Designing a minibinder against a Rhodosorus marinus polysaccharide biosynthesis domain

The surface we are covering is built from several helices, a few short stretches of strand and the loops near them. It mixes methionines, leucines and a tryptophan with acidic and basic side chains. It belongs to a polysaccharide biosynthesis domain-containing protein from Rhodosorus marinus, and our sequence may be just one domain of that protein.

Here is the target: MGSGKGGIIRGNAKKMADMENYENAEGLEMSWATEAMGFADRHWDLLTGLQDAKKMKVTSADAELYAAFRAAFPDLNVNVIDEEQMKSKEGKAKWRAFLDGFVKRYVEDDFNFGTLLRVDSSGKYEESNTTLVPRGQFYVIEIARNLEGFNVEL

And here is the starting minibinder, 70 residues long: MEIREIVDDGFRIRVEEVEEDGVYYKLTVRYRSPDGELYIVYEKETSDSFLIKILAEAIEMIIDEILYLQ

Predicted starting complex, target first:
Amino acid sequence: MGSGKGGIIRGNAKKMADMENYENAEGLEMSWATEAMGFADRHWDLLTGLQDAKKMKVTSADAELYAAFRAAFPDLNVNVIDEEQMKSKEGKAKWRAFLDGFVKRYVEDDFNFGTLLRVDSSGKYEESNTTLVPRGQFYVIEIARNLEGFNVEL
Amino acid sequence: MEIREIVDDGFRIRVEEVEEDGVYYKLTVRYRSPDGELYIVYEKETSDSFLIKILAEAIEMIIDEILYLQ
């Protein structure tokens, strides 16, 4: 029952102020969490099964995304994410501009629910080492982690 | 009791730890209108701390989208 389609966060965002409708979407919330956890499990399986993470492809346009990412964020630490800086008003605005203006051309604009990102690339997916981010943000950070050698030895 | 709060333009997301017959977590999302009226727009309780964290962060992303479109 329910929408069950996944990827309807943007529709639900417009209805946030209509609490009755949002309360009736409980099945959607569980789908959001289940999808995010399942994706993280699959990503972890890929990471721990790889012999050379530097050669792992995340998208069909990894090189272009990486170049654009480092042009926009030359000094951002992708090894260990600074959550406070990322989640600040200024950080959110900069990431939104980057994702809307460039990443959108290479990946689907899919903010369906958000994607679990490991905060410390040397750690596993667990509550204390995760933060939820847009899928495009996950892609560019994980591409950078692969190419810069932070996903080796997992 | 552990409290996480996110406050943005009238919205407040709060996660609190409740210790009654066991440990569980309560997520509450409130909105205060410009007129000062308070609305509770979402509530969820669970013993799964990881689930509640994911939901709180997803709601923050939804609120960010709402405020961006304003």

All the structures and effects we discuss come from computation, and none has been measured experimentally. The binder presents a long helix and the neighboring fourth strand of its sheet. At each step, a script mutates the best design so far, which we call the parent sequence.

Step 1. We mutate Lys53 to Ile and Ile66 to Lys, and the variant is predicted to bind worse. In the parent sequence, Lys53 hydrogen bonds to the backbone of target Glu127 and Thr130, while Ile66 rests against target Met16. Neither replacement finds a steady partner. The binder shifts, and its Tyr68 leaves target Arg96. Losing a hydrogen bond donor at one end of the helix and a hydrophobic contact at the other could account for the result.

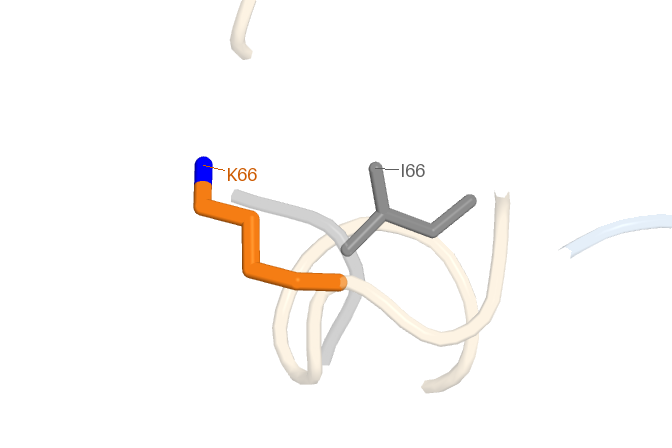
Ile66 to Lys, with the old binder laid onto the new pose, the old side chain gray and the new one orange; target residues are blue in these close-ups, but none is near enough here. Here and below, any dashes link polar atoms that lie close in one sampled model; the discussion ignores those that don't recur across predictions.

Step 2. We change Glu57 to Ile and Asp64 to Ile, which is computed to be strongly unfavorable. Glu57 sits near the like charge of target Glu83, but it also hydrogen bonds to the backbone of target Leu132. Asp64 forms a salt bridge with target Lys92. Isoleucine can supply neither polar interaction, which may matter, though the variant has no reliable placement for us to inspect.

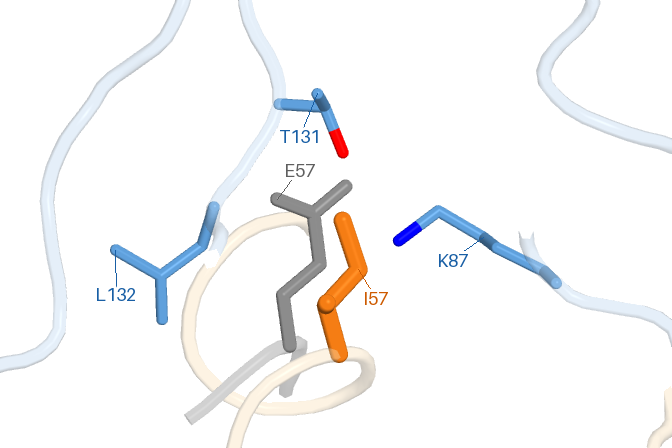
Glu57 to Ile, with target Lys87, Thr131 and Leu132.

Step 3. We take Glu43 to Phe, Ser49 to Asp, Ile59 to Lys and Tyr68 to Trp. The modelled interaction gets much weaker, and again the binder's position is uncertain. In the parent sequence, Ser49 hydrogen bonds to target Glu127, so an aspartate there might be repelled. Ile59 only grazes target Met16, Tyr68 lies against target Arg96, and Glu43 has no steady partner. We cannot single out a cause.

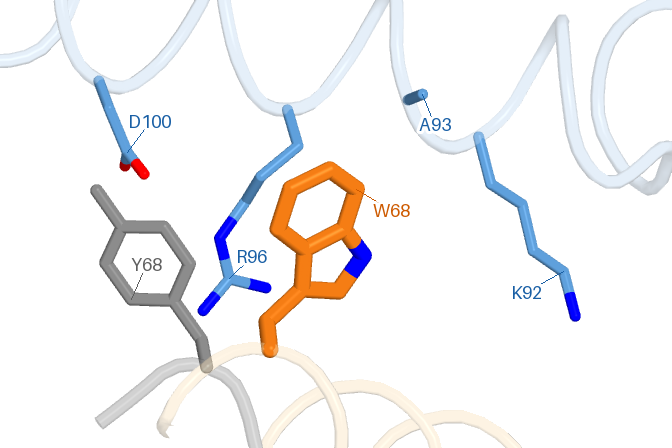
Tyr68 to Trp, with target Lys92, Ala93, Arg96 and Asp100.

Step 4. We mutate Phe50 to Tyr and Glu57 to Leu, and predicted binding stays about the same. In a shifted pose, the tyrosine gains a hydrogen bond to target Thr130 but loses target Leu116. The leucine escapes the charge of target Glu83 and lies against target Thr131 and Leu132, but gives up the backbone hydrogen bond. Gains and losses may cancel, and we keep the parent sequence.

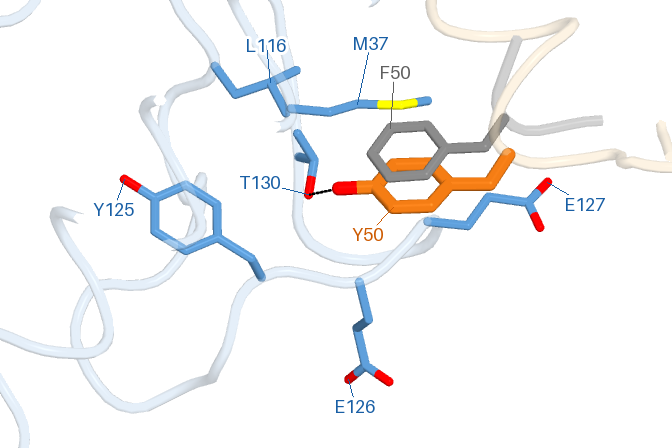
Phe50 to Tyr, with target Met37, Leu116, Tyr125, Glu126, Glu127 and Thr130.

Step 5. We change Lys44 to His, Lys53 to Arg, Met61 to Tyr and Tyr68 to Gln, a set predicted to impair binding severely. Arg53 preserves the backbone hydrogen bonds, but His44 loses the salt bridge to target Glu26, and Gln68 hardly reaches target Arg96. Met61 normally nestles among target Gly114, Leu132, Val133 and Pro134. The tyrosine keeps Pro134 but otherwise meets target Trp32 and Lys92, and the binder moves. Perhaps the rigid ring is too large for the methionine's niche.

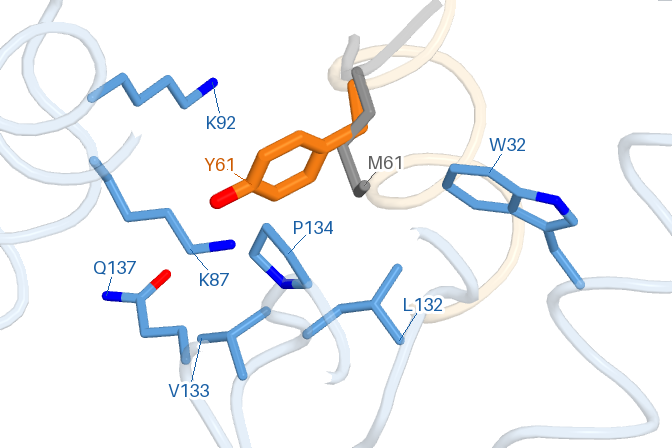
Met61 to Tyr, with target Trp32, Lys87, Lys92, Leu132, Val133 and Pro134.

Step 6. We take Ser49 to Glu and Ile62 to Lys, and the pair is expected to hurt. Where serine offers a hydrogen bond to target Glu127, glutamate brings a like charge. Lys62 abandons target Trp32 for Tyr22. As the binder shifts, its Lys53 gains a salt bridge to Glu127, but its Glu65 loses the one to target Arg96. Repulsion and lost hydrophobic contact are both plausible costs.

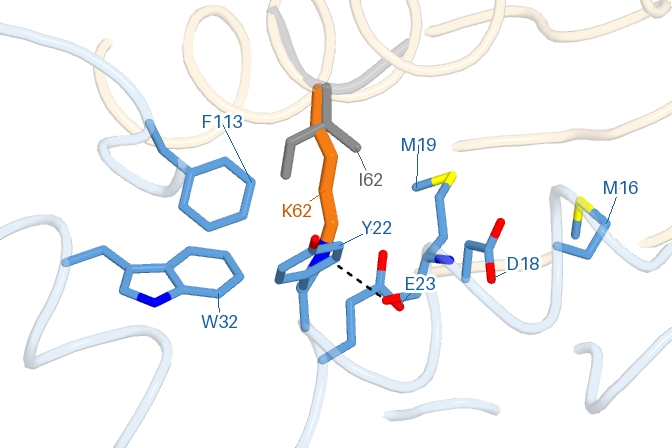
Ile62 to Lys, with nearby target residues including Met16, Met19, Tyr22 and Trp32.

Step 7. We mutate Phe50 to Trp, Lys53 to Leu, Leu55 to Tyr and Leu69 to Val, and the modelled interaction gets weaker. The new rings reach further: Trp50 picks up target Met37 and Tyr125, and Tyr55 adds target Met30 and Ala33. But position 50 loses target Leu116, Leu53 cannot donate the lysine's hydrogen bonds, and binder Leu51 slips off Met30. Position 69 has no steady contact either way. Larger side chains evidently do not guarantee a better fit.

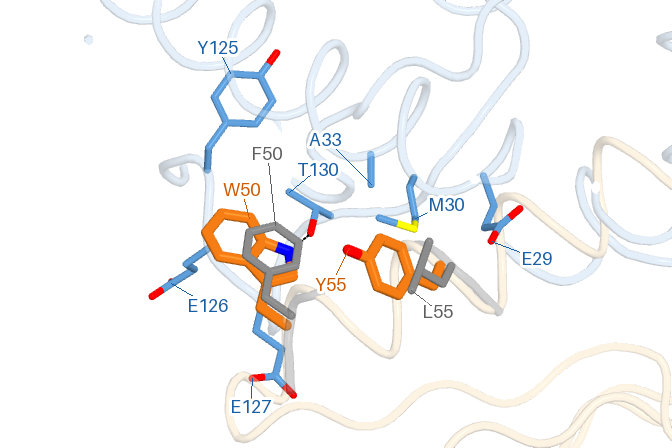
Phe50 to Trp and Leu55 to Tyr, with target Glu29, Met30, Ala33, Tyr125, Glu126, Glu127 and Thr130.

Step 8. We change Glu57 to Gln and Ile59 to Phe, and this is predicted to improve binding. Glutamine keeps both the contact with target Leu132 and the hydrogen bond to its backbone, without placing a negative charge near target Glu83. Phe59 lies against target Trp32, where the isoleucine merely brushed Met16. Relieved repulsion and aromatic contact may each contribute. Both mutations enter the parent sequence.

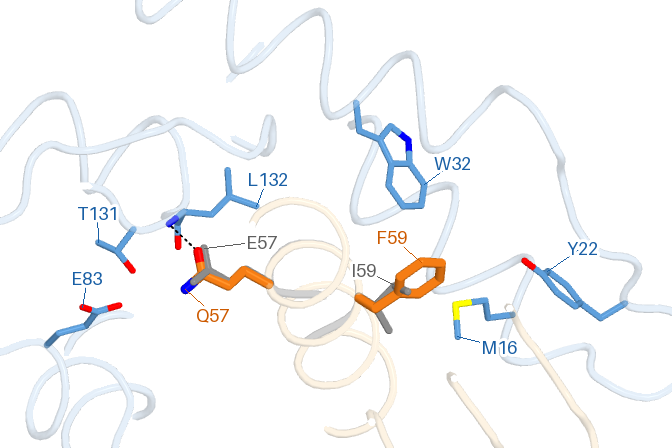
Glu57 to Gln and Ile59 to Phe, with target Met16, Tyr22, Trp32, Glu83, Thr131 and Leu132.

Step 9. We take Glu43 to Asp, Lys53 to Arg, Leu55 to Phe and Met61 to Ile. This variant is predicted to bind far worse. Asp43 has no steady partner, Arg53 retains the backbone hydrogen bonds, and Phe55 adds target Trp32. The shorter, branched Ile61 loses target Ile9 and Gly114, while the binder shifts and its Leu51 leaves target Met30. Position 61 is a suspect, but Arg53 also appears in step 5, so we cannot separate them.

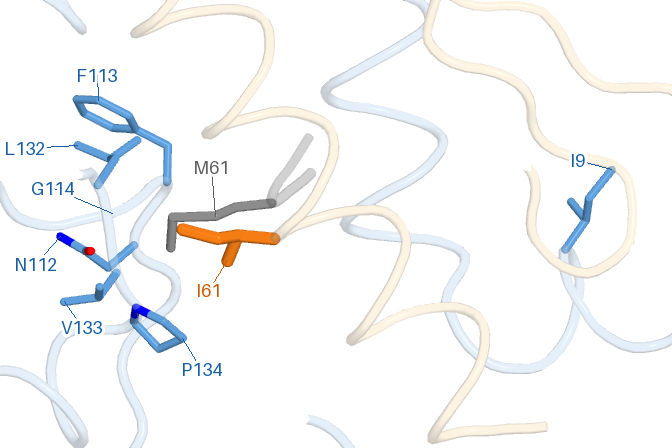
Met61 to Ile, with target Ile9, Asn112, Phe113, Gly114, Leu132, Val133 and Pro134.

Step 10. We mutate Leu51 to Ile and Gln57 to His, which is computed to be unfavorable. Ile51 keeps target Met30 and adds Met37. His57 keeps the backbone hydrogen bond to target Leu132 and adds contact with Thr131. The binder shifts, but these contacts do not explain the decline.

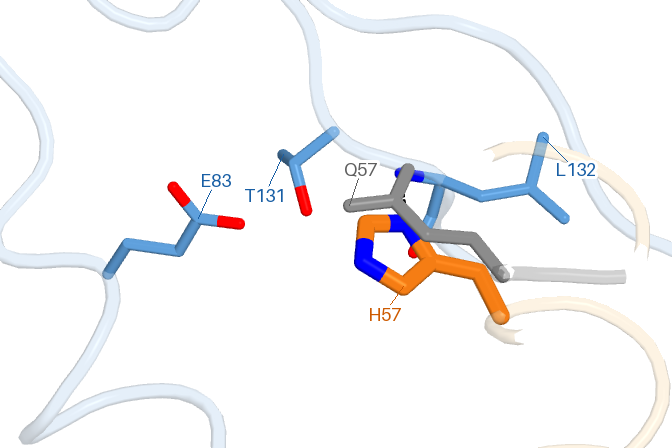
Gln57 to His, with target Glu83, Thr131 and Leu132.

Step 11. We change Val41 to Ile, Tyr42 to Ser, Leu51 to Val and Ala58 to Gln, and the modelled interaction gets stronger. Ile41 adds target Met19 to its neighbors Met16 and Tyr22. Ser42 still hydrogen bonds to target Glu29, without the bulky ring. Val51 touches target Ala33 as well as Met30, and Gln58 spans target Trp32 and Leu132. Meanwhile, binder Leu55 moves from Glu29 to Trp32, and Phe59 gains Glu29. This suggests a snugger fit overall, with the credit undivided. All four mutations join the parent sequence.

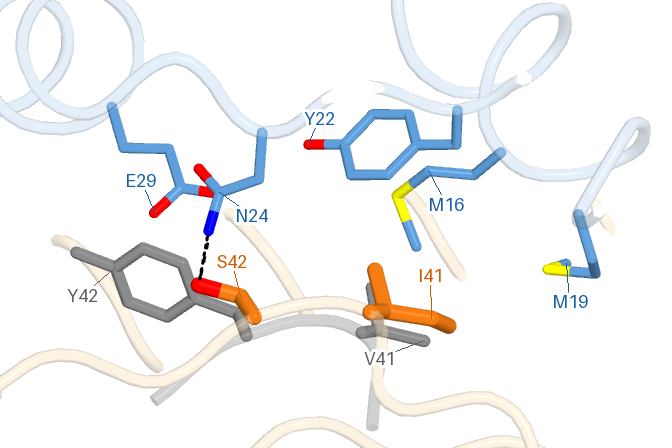
Val41 to Ile and Tyr42 to Ser, with target Met16, Met19, Tyr22, Asn24 and Glu29.

Step 12. We take the binder's Glu20 to Asp and Ala56 to Thr, and the computed effect is neutral. Neither position holds a steady contact with the target, before or after. Some contacts elsewhere fade, including the salt bridge from binder Glu60 to target Lys92, at no evident cost. The parent sequence stands.

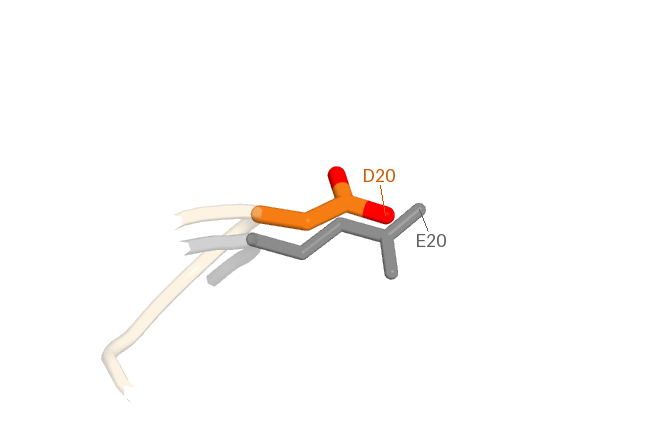
Binder Glu20 to Asp, with no target residue near enough to draw.

Step 13. We mutate Ile54 to Val and Met61 to Leu, and the modelled interaction is essentially unchanged. Val54 keeps target Ala33 but loses Met37 and Leu116. Leu61 loses target Gly114 yet, unlike the earlier isoleucine, still reaches Ile9. This modest trimming seems tolerated, but we do not carry it forward.

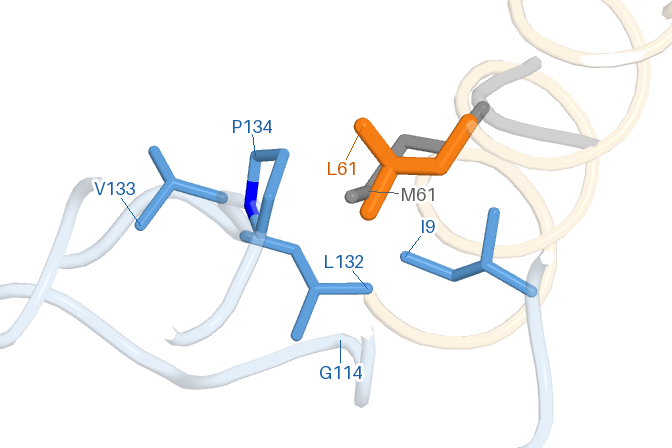
Met61 to Leu, with target Ile9, Gly114, Leu132, Val133 and Pro134.

Step 14. We change Ser42 to Glu, Phe50 to Asn, Lys53 to Gln and Glu65 to Lys, and these are expected to hurt badly. Glu42 confronts target Glu29 with a like charge. Asn50 keeps only target Glu127 from the ring's broad footprint, and Gln53 loses the backbone hydrogen bonds. Glu65, by now salt bridged to target Arg10 and Arg96, becomes a lysine that turns to target Tyr22 and Asn112. The binder shifts, and any of these disruptions could contribute.

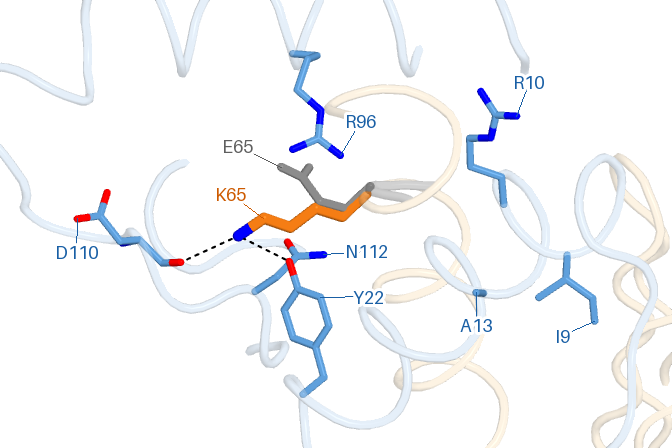
Glu65 to Lys, with target Ile9, Arg10, Ala13, Tyr22, Arg96, Asp110 and Asn112.

Step 15. We take Glu43 to Leu, Phe59 to Pro, Ile62 to Met and Ile63 to Ser. Binding is predicted to be greatly impaired, and no dependable arrangement of the complex emerges. In the parent sequence, Phe59 and Ile62 both cover target Met16 and Trp32, while Glu43 and Ile63 only skim the target. Proline removes the ring and probably distorts the helix, making it a likely, though unproven, cause.

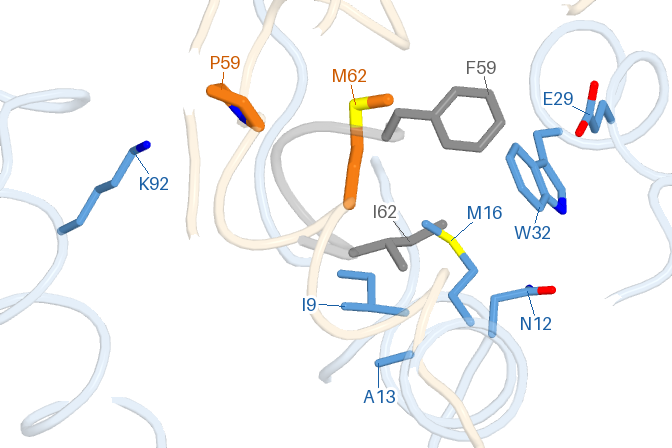
Ile62 to Met and Phe59 to Pro, with the variant laid onto the earlier design's pose, near target residues including Ala13, Met16, Glu29 and Trp32.

Step 16. We mutate Tyr31 to Trp, Glu43 to Gln, Ile54 to Leu and Glu60 to Asn, and the design is predicted to bind worse. Trp31 still touches target Met19, Gln43 stays peripheral, and Leu54 adds target Ala36. The clear loss is the salt bridge from position 60 to target Lys92. That bridge also disappears in step 12 without penalty, however, so the contacts leave this result unexplained.

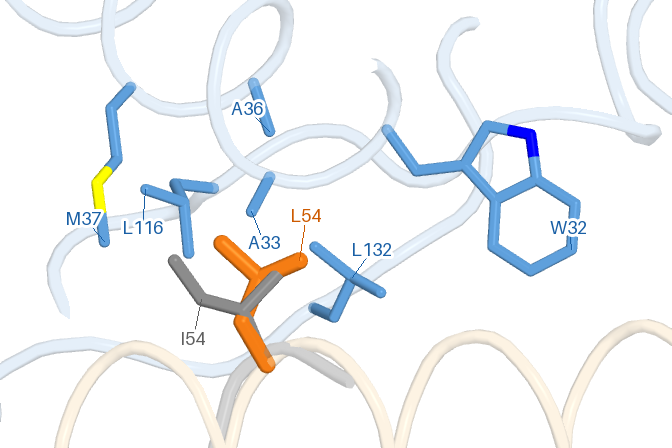
Ile54 to Leu, with target Trp32, Ala33, Ala36, Met37, Leu116 and Leu132.

Our best design is therefore the one from step 11, carrying Ile41, Ser42, Val51, Gln57, Gln58 and Phe59. It is predicted to bind far better than the start, with a confidently modelled interface.

Its sequence is: MEIREIVDDGFRIRVEEVEEDGVYYKLTVRYRSPDGELYIISEKETSDSFVIKILAQQFEMIIDEILYLQ

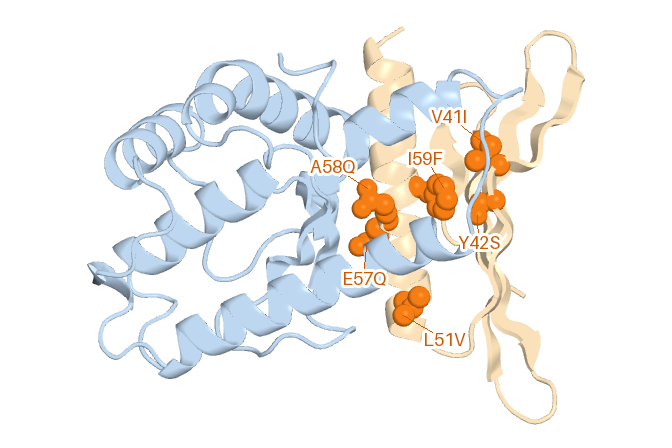
The final complex, with the target pale blue, the binder pale orange and the side chains that differ from the start as orange spheres.

So what does this target want? With the caution that every mutation was tested in company, the predictions favor a hydrophobic helix face. Binder Phe59 and Ile62 cover target Met16 and Trp32, methionine or leucine at 61 fits beside target Leu132 and Pro134, and compact aliphatic residues at 51 and 54 meet target Ala33. An aromatic ring at 50 lies along target Glu126 and Glu127, and Ile41 covers target Met19 from the sheet.

Around that core, the predictions favor matched polar groups: Lys53 and neutral Gln57 for exposed target backbone, Gln58 between target Trp32 and Leu132, serines at 42 and 49 for target Glu29 and Glu127, and acids at 64 and 65 for target Lys92, Arg10 and Arg96. They argue against acids at 42 or 49, lysines at 59, 62, 65 or 66, replacing Lys53, tyrosine or isoleucine at 61, and proline within the helix.